Designing a nanobody against a SnoaL-like protein

The target is a SnoaL-like domain-containing protein from Actinomycetes: MIDERSRKKLILEHSRRMNAADIDGLLELYADEVSFEDPVGSGRRTGRDALRAHFEELAAAGITEIPGEPVAGQDGVHVLVPVTATMDYLPKGPGFAERGWLTAPDAPENSRITCDYVLMMRAGAGGLIQELQMFWGGRTLPSPADPPRPPHRTGGVHGR

The starting nanobody, numbered sequentially along its chain: EVQLQASGGGFVQPGGSLRLSCAASGATFSTYRMGWFRQAPGKEREFVSAIFALSGTAHYYADSVKGRFTISRDNSKNTVYLQMNSLRAEDTATYYCAWGGPKDRGRNYSYWGQGTQVTVSS

Predicted complex (target, then binder):
Amino acid sequence: MIDERSRKKLILEHSRRMNAADIDGLLELYADEVSFEDPVGSGRRTGRDALRAHFEELAAAGITEIPGEPVAGQDGVHVLVPVTATMDYLPKGPGFAERGWLTAPDAPENSRITCDYVLMMRAGAGGLIQELQMFWGGRTLPSPADPPRPPHRTGGVHGR
Amino acid sequence: EVQLQASGGGFVQPGGSLRLSCAASGATFSTYRMGWFRQAPGKEREFVSAIFALSGTAHYYADSVKGRFTISRDNSKNTVYLQMNSLRAEDTATYYCAWGGPKDRGRNYSYWGQGTQVTVSS
């Protein structure tokens, strides 16, 4: 059992380390036997090796999570937070499209998606995350990842 | 500083095979995303394939190469490969490898190799 403030700090620290692409540091928050399903409906997996691979794919997609206000459960173990995230359509998006959870974009290699979800964590012994679930229910709208190049500028010219 | 060395290009007949390699040096950070692009003269650079995890299991292929090309990586050598089978004349291009940094998005890769020429001709 860890107090409410510590559980809220833990779920927010997840987003901070995920946003930094600090996968080693992110995994330090998790128990070796962690159970996770991200998103719920995709299938539950167990263990830090599977979780590492999952986080690597999110980092490769350039995920950015913007967490809202966490809510800690009165059971001493749960905490939830609403999150808005953006990431590239690849590599996770094709699996979502096959399941009918979003429409595949015309340019998968150059598209981003925005996801609204609720992240749920159960904390256990040693203050480590024992369970992670992500409840995705918002509409996802693919958009170009690489915006159109601007016209030539007057004055100094620098390539991009 | 990251340096990318692409190699393995050459001349091959239609139906033939080539294996491209892209070795990275100078980097100490983890790179989860590496990609292959190609550009034929007078055409825009196009996406070929990318690999998205150190495990090598998360990958994607452009429709034009799916089923013929296979991307893979060897983390002990910091190298990504593109096995190209059943080559066609339209695969003729300069092939570029690219290595993504942690803040890259879409087709924006921080590091690019110099390219290697693939020519498919009778």
């Amino acid at each position: 059992m860890i107090d409410e403030r510590s559980r809220k700090k833990l779920i927010l620290e997840h987003s901070r380390r995920m946003n930094a692409a600090d996968i080693d540091g992110l995994l330090e928050l998790y128990a070796d036997e962690v159970s996770f399903e991200d998103p719920v409906g995709s299938g539950r997996r167990t263990g830090r090796d599977a979780l590492r691979a999952h986080f690597e794919e999110l980092a490769a997609a350039g995920i950015t999570e913007i967490p809202g206000e966490p809510v800690a459960g009165q059971d001493g173990v749960h905490v939830l937070v609403p999150v808005t995230a953006t990431m590239d359509y690849l590599p996770k998006g094709p699996g979502f499209a096959e399941r009918g959870w979003l429409t595949a974009p015309d340019a998968p290699e150059n598209s981003r998606i925005t996801c609204d979800y609720v992240l749920m964590m159960r904390a256990g012994a040693g203050g480590l995350i024992q369970e992670l679930q992500m409840f995705w229910g918002g509409r996802t709208l693919p958009s170009p990842a690489d915006p159109p190049r601007p016209p030539h500028r007057t004055g100094g010219v620098h390539g991009r | 500083e990251v340096q990318l060395q692409a190699s393995g290009g050459g001349f091959v007949q239609p139906g033939g095979s080539l294996r491209l390699s892209c070795a990275a040096s100078g980097a100490t950070f983890s790179t989860y995303r590496m990609g292959w692009f190609r550009q034929a003269p007078g055409k825009e650079r196009e996406f070929v394939s990318a690999i998205f995890a150190l495990s090598g299991t998360a990958h994607y292929y452009a429709d034009s190469v799916k089923g013929r090309f296979t991307i893979s990586r060897d983390n002990s050598k910091n190298t990504v490969y593109l096995q190209m089978n059943s080559l066609r004349a339209e695969d003729t291009a300069t092939y570029y490898c690219a290595w993504g940094g942690p803040k890259d998005r879409g087709r924006n890769y921080s590091y690019w190799g110099q390219g290697t020429q693939v020519t498919v001709s009778s």

All structures and effects on binding described here are computed predictions, not measurements.

1. What happens when the nanobody's Arg107, in CDR3, is mutated to Leu? Predicted affinity is about the same, so the starting design remains the current lead. Like arginine, leucine rests against the target's Glu109 and Asn110 and hydrogen-bonds to Asn110 through its backbone. It also reaches the target's Pro148. A positive charge seems dispensable here.

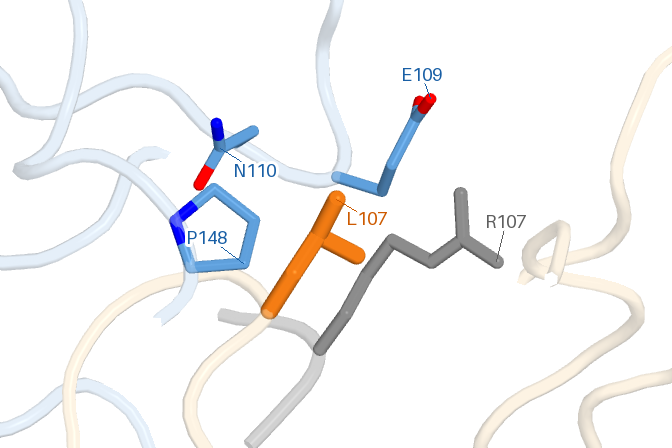
Arg107 to Leu beside the target's Glu109, Asn110 and Pro148, with the old side chain gray, the new one orange and target residues blue. Only one of the repeated predictions is pictured each time, with dashes for its possible hydrogen bonds; the description keeps to bonds found in a majority of the models.

2. How does the nanobody take Gly106 to Asp, one position earlier? It is a far poorer predicted binder. Glycine's backbone hydrogen-bonds to the target's Asp88, whereas aspartate finds no stable contact and the pose moves. A new side chain may crowd this spot, and a negative one may also be repelled by Asp88.

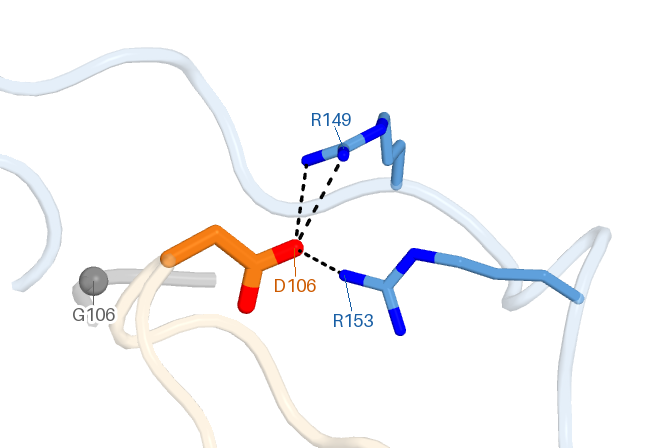
Gly106 to Asp with the target's Arg149 and Arg153, the old binder overlaid on the new pose.

3. What about Tyr32 to Ala in CDR1, together with Arg107 to Lys? The pair scores far below the current lead. The tyrosine lies against the target's Ile23, Glu56, Ala59 and Ala60, and alanine keeps none of these contacts. Lysine still touches the target's Glu109 and Asn110 but lacks the backbone hydrogen bond. Losing the ring is the likelier cause, though neither mutation is tested alone.

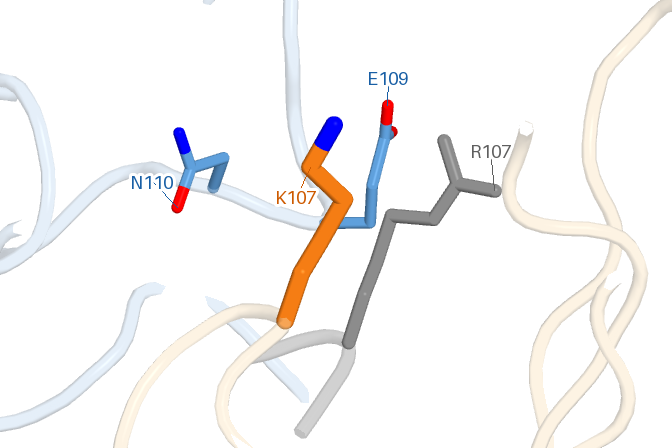
Arg107 to Lys with the target's Glu109 and Asn110.

4. Does Ala53 to Gly, in CDR2, make a difference? Predicted affinity is higher, and this becomes the current lead. Alanine only grazes the target's Glu56 and Glu57, and glycine grazes Glu56 and Ala60. The pose adjusts, however, bringing the nanobody's Pro102 against the target's Ala21 and its Asn108 against Arg149. Glycine's small size or flexibility may allow this fit.

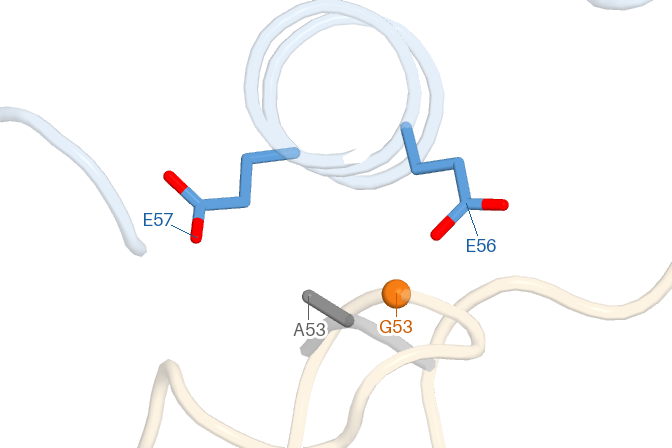
Ala53 to Gly with the target's Glu56 and Glu57.

5. What comes of Met34 to Arg in CDR1 plus Asp104 to Glu in CDR3? The result is a better predicted binder, and both mutations join Gly53 in the current lead. Neither position holds a steady target contact before or after, so any effect is probably indirect and cannot be assigned to either one. In the shifted pose, the nanobody's Ser55 hydrogen-bonds to the target's Glu56, while its Arg33 and Arg105 bond to the backbones of Ala60 and Asn19. Arg105 also leaves the like charge of the target's Arg112.

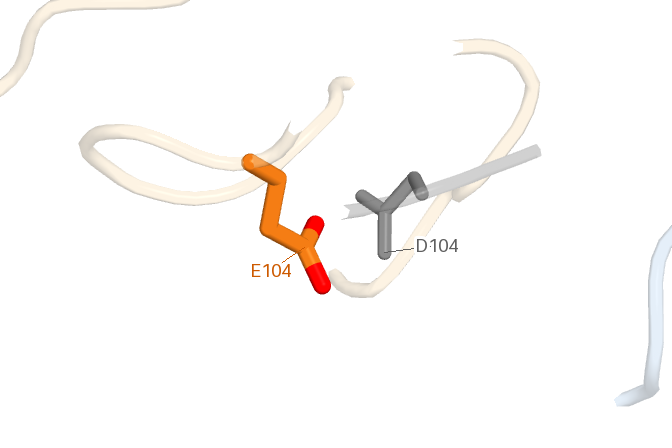
Asp104 to Glu, the old binder overlaid on the new pose, with no target residue near enough to draw.

6. On this background, how does Arg107 to Met fare? It scores level with the current lead, which stays. The nanobody's arginine now hydrogen-bonds with the target's Asp88, Glu109, Asn110 and Asp146 and touches Pro147 and Pro148. Methionine merely leans on Glu109 and Asn110. The nanobody's Gly106 regains its backbone bond to Asp88, which may offset the loss.

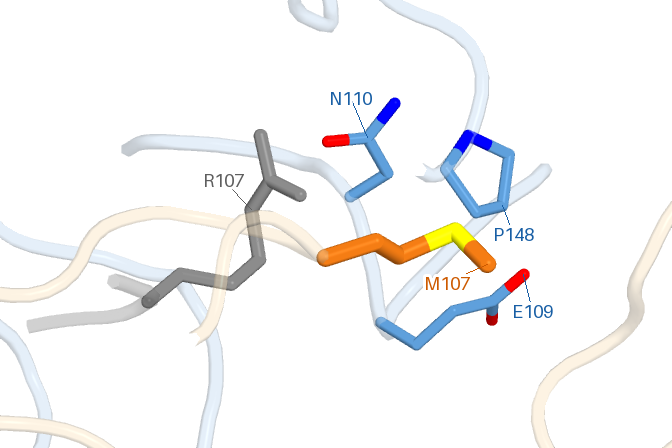
Arg107 to Met with the target's Glu109, Asn110 and Pro148, the old binder overlaid on the new pose.

7. What if Tyr32 to Met accompanies Arg107 to Lys? Predicted affinity hardly moves, and neither mutation is kept. Methionine holds on to the target's Glu56 and Ala60 but not Ile23 or Ala59. Lysine trades arginine's hydrogen bonds for simple contact with the target's Glu109 and Asn110. Set beside round 3, this suggests that nonpolar bulk matters at position 32, although the backgrounds differ.

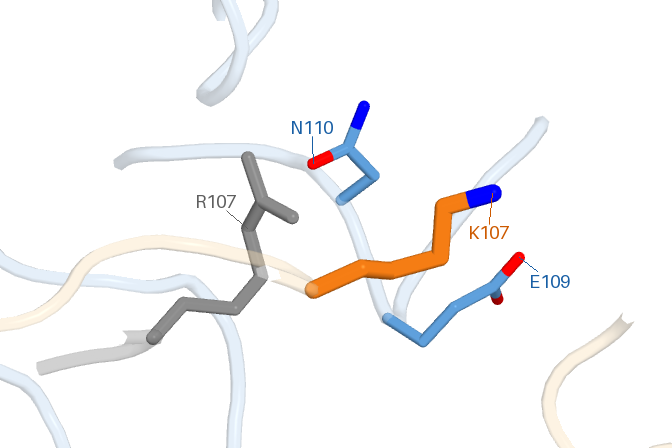
Arg107 to Lys with the target's Glu109 and Asn110, the old binder overlaid on the new pose.

8. Where do Gly101 to Glu and Arg107 to Asn, both in CDR3, leave the design? It scores above the current lead and replaces it. Position 101 has no lasting target contact with either residue. Asparagine gives up arginine's wide network, simply resting on the target's Asn110 and bonding to it through the backbone. The nanobody's Pro102 returns to the target's Ala21 as the pose shifts. These contacts do not explain the gain, and either mutation could be responsible.

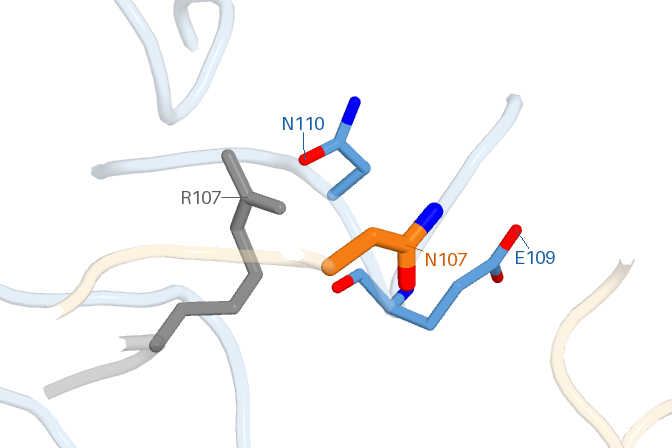
Arg107 to Asn with the target's Glu109 and Asn110, the old binder overlaid on the new pose.

9. What does Gly106 to Met do? Predicted affinity is lower, and the current lead stands. Methionine touches the target's Glu109, but the backbone bond to Asp88 disappears. The pose moves, and the nanobody's Tyr32 leaves the target's Ile23, Glu56 and Ala59. Since methionine is uncharged, bulk itself appears to be a problem at position 106.

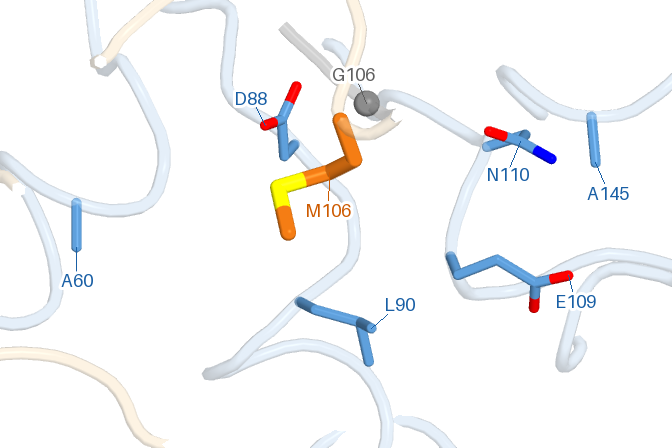
Gly106 to Met with target residues including Asp88, Leu90, Glu109 and Asn110.

10. How does CDR2 respond to Phe52 to Tyr with Leu54 to Lys? The variant is an equally good predicted binder and is not adopted. Tyrosine covers the same nonpolar target patch as phenylalanine: Ala60, Leu90 and Pro91. Position 54 bonds to the target's Glu56 through its backbone, which lysine does as readily as leucine, without forming a salt bridge.

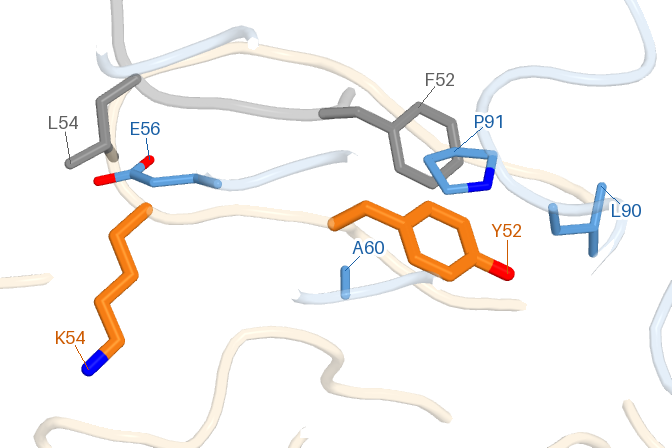
Phe52 to Tyr and Leu54 to Lys with the target's Glu56, Ala60, Leu90 and Pro91.

11. And Gly106 to Glu combined with Asn108 to Tyr? This design scores below the current lead. Glutamate loses the backbone bond to the target's Asp88 and sits near the similarly charged Asp146. Tyrosine gives up asparagine's hydrogen bond to Asp146 and lies against the target's Arg149 instead. Both mutations may contribute.

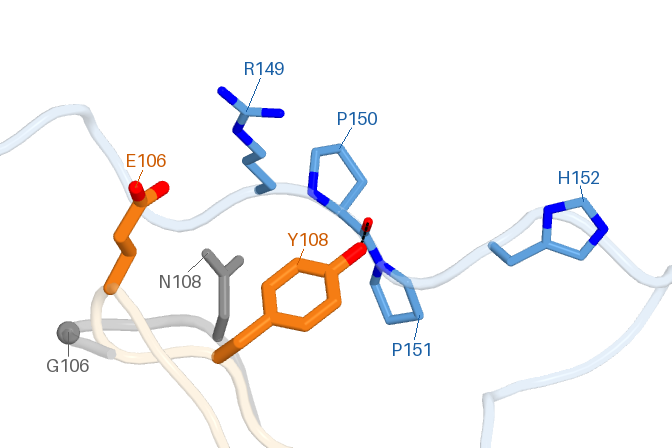
Asn108 to Tyr and Gly106 to Glu with the target's Arg149, Pro150, Pro151 and His152, the old binder overlaid on the new pose.

12. What follows from Phe52 to Met and Gly106 to Val? Predicted affinity is far lower. No reliable pose emerges, so the new contacts are unknown. The pair removes the ring that covers the target's Ala60, Leu90 and Pro91 and puts a branched side chain where glycine meets Asp88. Either could plausibly unsettle the fit.

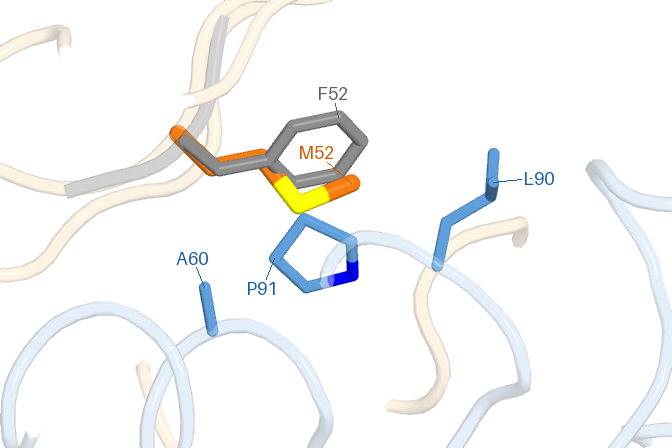
Phe52 to Met with the target's Ala60, Leu90 and Pro91, the variant overlaid on the earlier design's pose.

13. What is the effect of Gly53 to Asp alongside Asn107 to Asp? They make a much poorer predicted binder. Where glycine only brushes the target, Asp53 puts a negative charge beside its Glu56 and Glu57, and the nanobody's Ser55 loses its backbone bond to Glu56. Asp107 leaves the target's Asn110 for Pro148. Repulsion from the acidic helix is a likely factor, though it is not isolated.

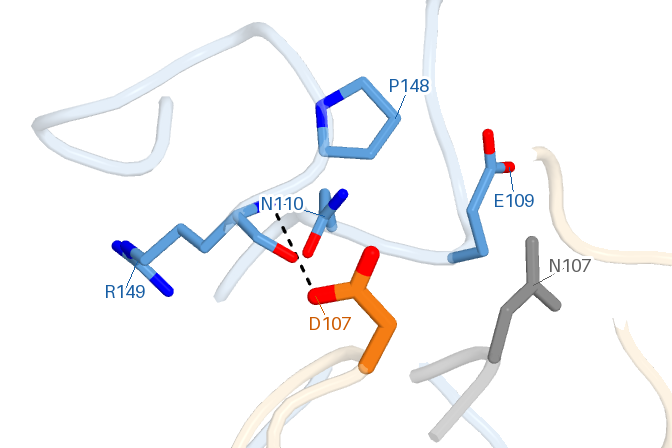
Asn107 to Asp with the target's Glu109, Asn110, Pro148 and Arg149.

14. How do Arg33 to Gln and Arg105 to Lys compare with the current lead? Together they score below it. Arg33 forms a salt bridge with the target's Asp88 and touches Ala60, while neutral glutamine scarcely reaches either. Lys105 leaves the target's Arg112 and only skims Gly62 and Thr64. The nanobody's Gly106 and Asn107 also lose their backbone bonds. The missing salt bridge is a plausible, unproven cause.

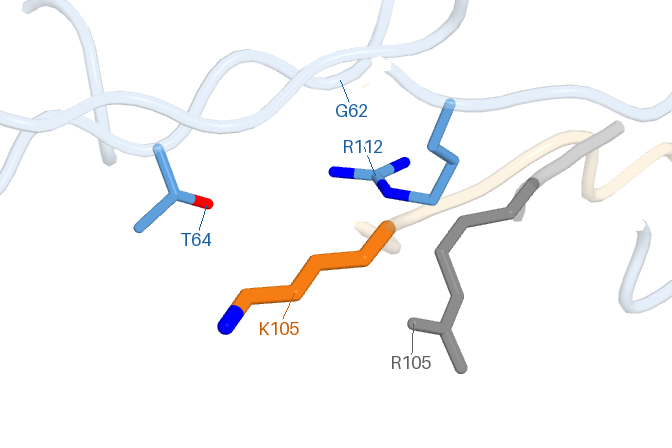
Arg105 to Lys with the target's Gly62, Thr64 and Arg112, the old binder overlaid on the new pose.

15. What happens with Ser55 to Gln and Arg105 to Trp? Predicted affinity is lower. Serine bonds to the target's Glu56 through both backbone and side chain, whereas the longer glutamine just touches the target's Ala53. Tryptophan lies against the target's Arg112 and Pro147 without arginine's like charge. Any benefit there may be outweighed by the lost bonds to Glu56.

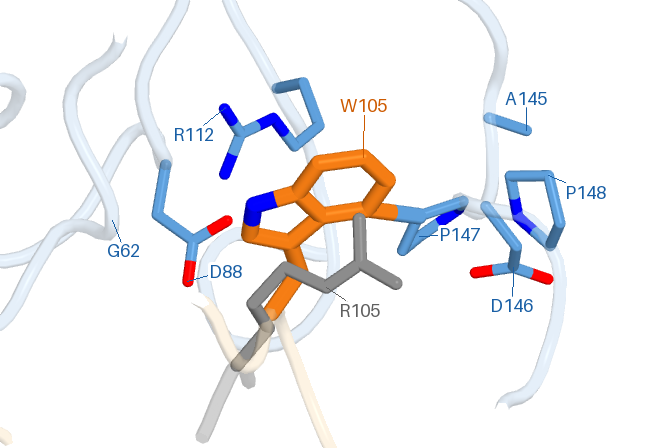
Arg105 to Trp with target residues including Asp88, Arg112, Asp146 and Pro147.

16. How does Tyr32 to Asn fare with Gly106 to Arg? The pair scores far below the current lead. Of tyrosine's target contacts, asparagine keeps only Ala60. Arginine forms a salt bridge with the target's Asp146, but the backbone bonds from the nanobody's position 106 to Asp88 and from its Asn107 to Asn110 are gone. The new charge pair apparently cannot make up for these losses.

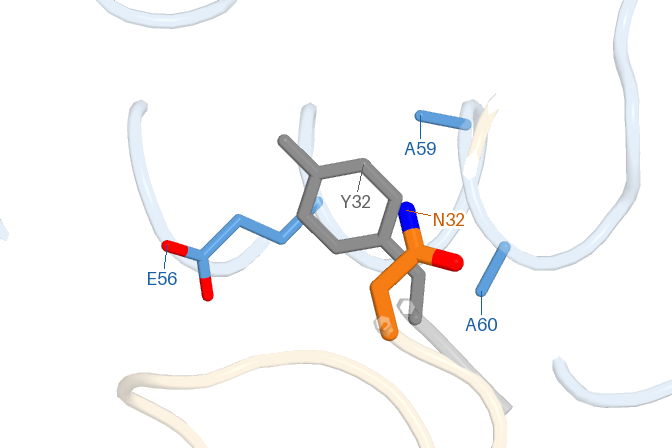
Tyr32 to Asn with the target's Glu56, Ala59 and Ala60, the old binder overlaid on the new pose.

The best design overall comes from round 8 and carries Met34 to Arg, Ala53 to Gly, Gly101 to Glu, Asp104 to Glu and Arg107 to Asn. It is a far better predicted binder than the start, with a confidently modelled interface.

Its sequence is: EVQLQASGGGFVQPGGSLRLSCAASGATFSTYRRGWFRQAPGKEREFVSAIFGLSGTAHYYADSVKGRFTISRDNSKNTVYLQMNSLRAEDTATYYCAWGEPKERGNNYSYWGQGTQVTVSS

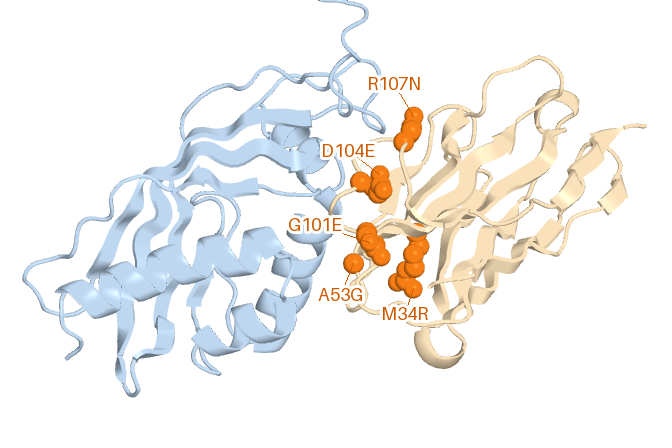
The final complex, with the target pale blue, the nanobody pale orange and the side chains that differ from the start as orange spheres.

The predictions favor a nanobody that meets the target's Asp88 with a positive Arg33 and the backbone of Gly106. They favor a large, mostly nonpolar side chain at 32, against the target's Ile23, Glu56, Ala59 and Ala60, and an aromatic ring at 52, over Ala60, Leu90 and Pro91. The framework's Phe47 and Tyr60 also touch the target but are untested. Beside the target's Glu56, the preference is for glycine at 53 and a small hydrogen-bonding serine at 55, while Asn108 supplies a bond to the target's Asp146. Positions 54 and 107 appear more tolerant.

The predictions disfavor replacing Gly106, since every design that does so scores below its parent. With less certainty, because the mutations come in pairs, they also argue against a small residue at 32, aspartate at 53 or 107, and losing the charge at 33.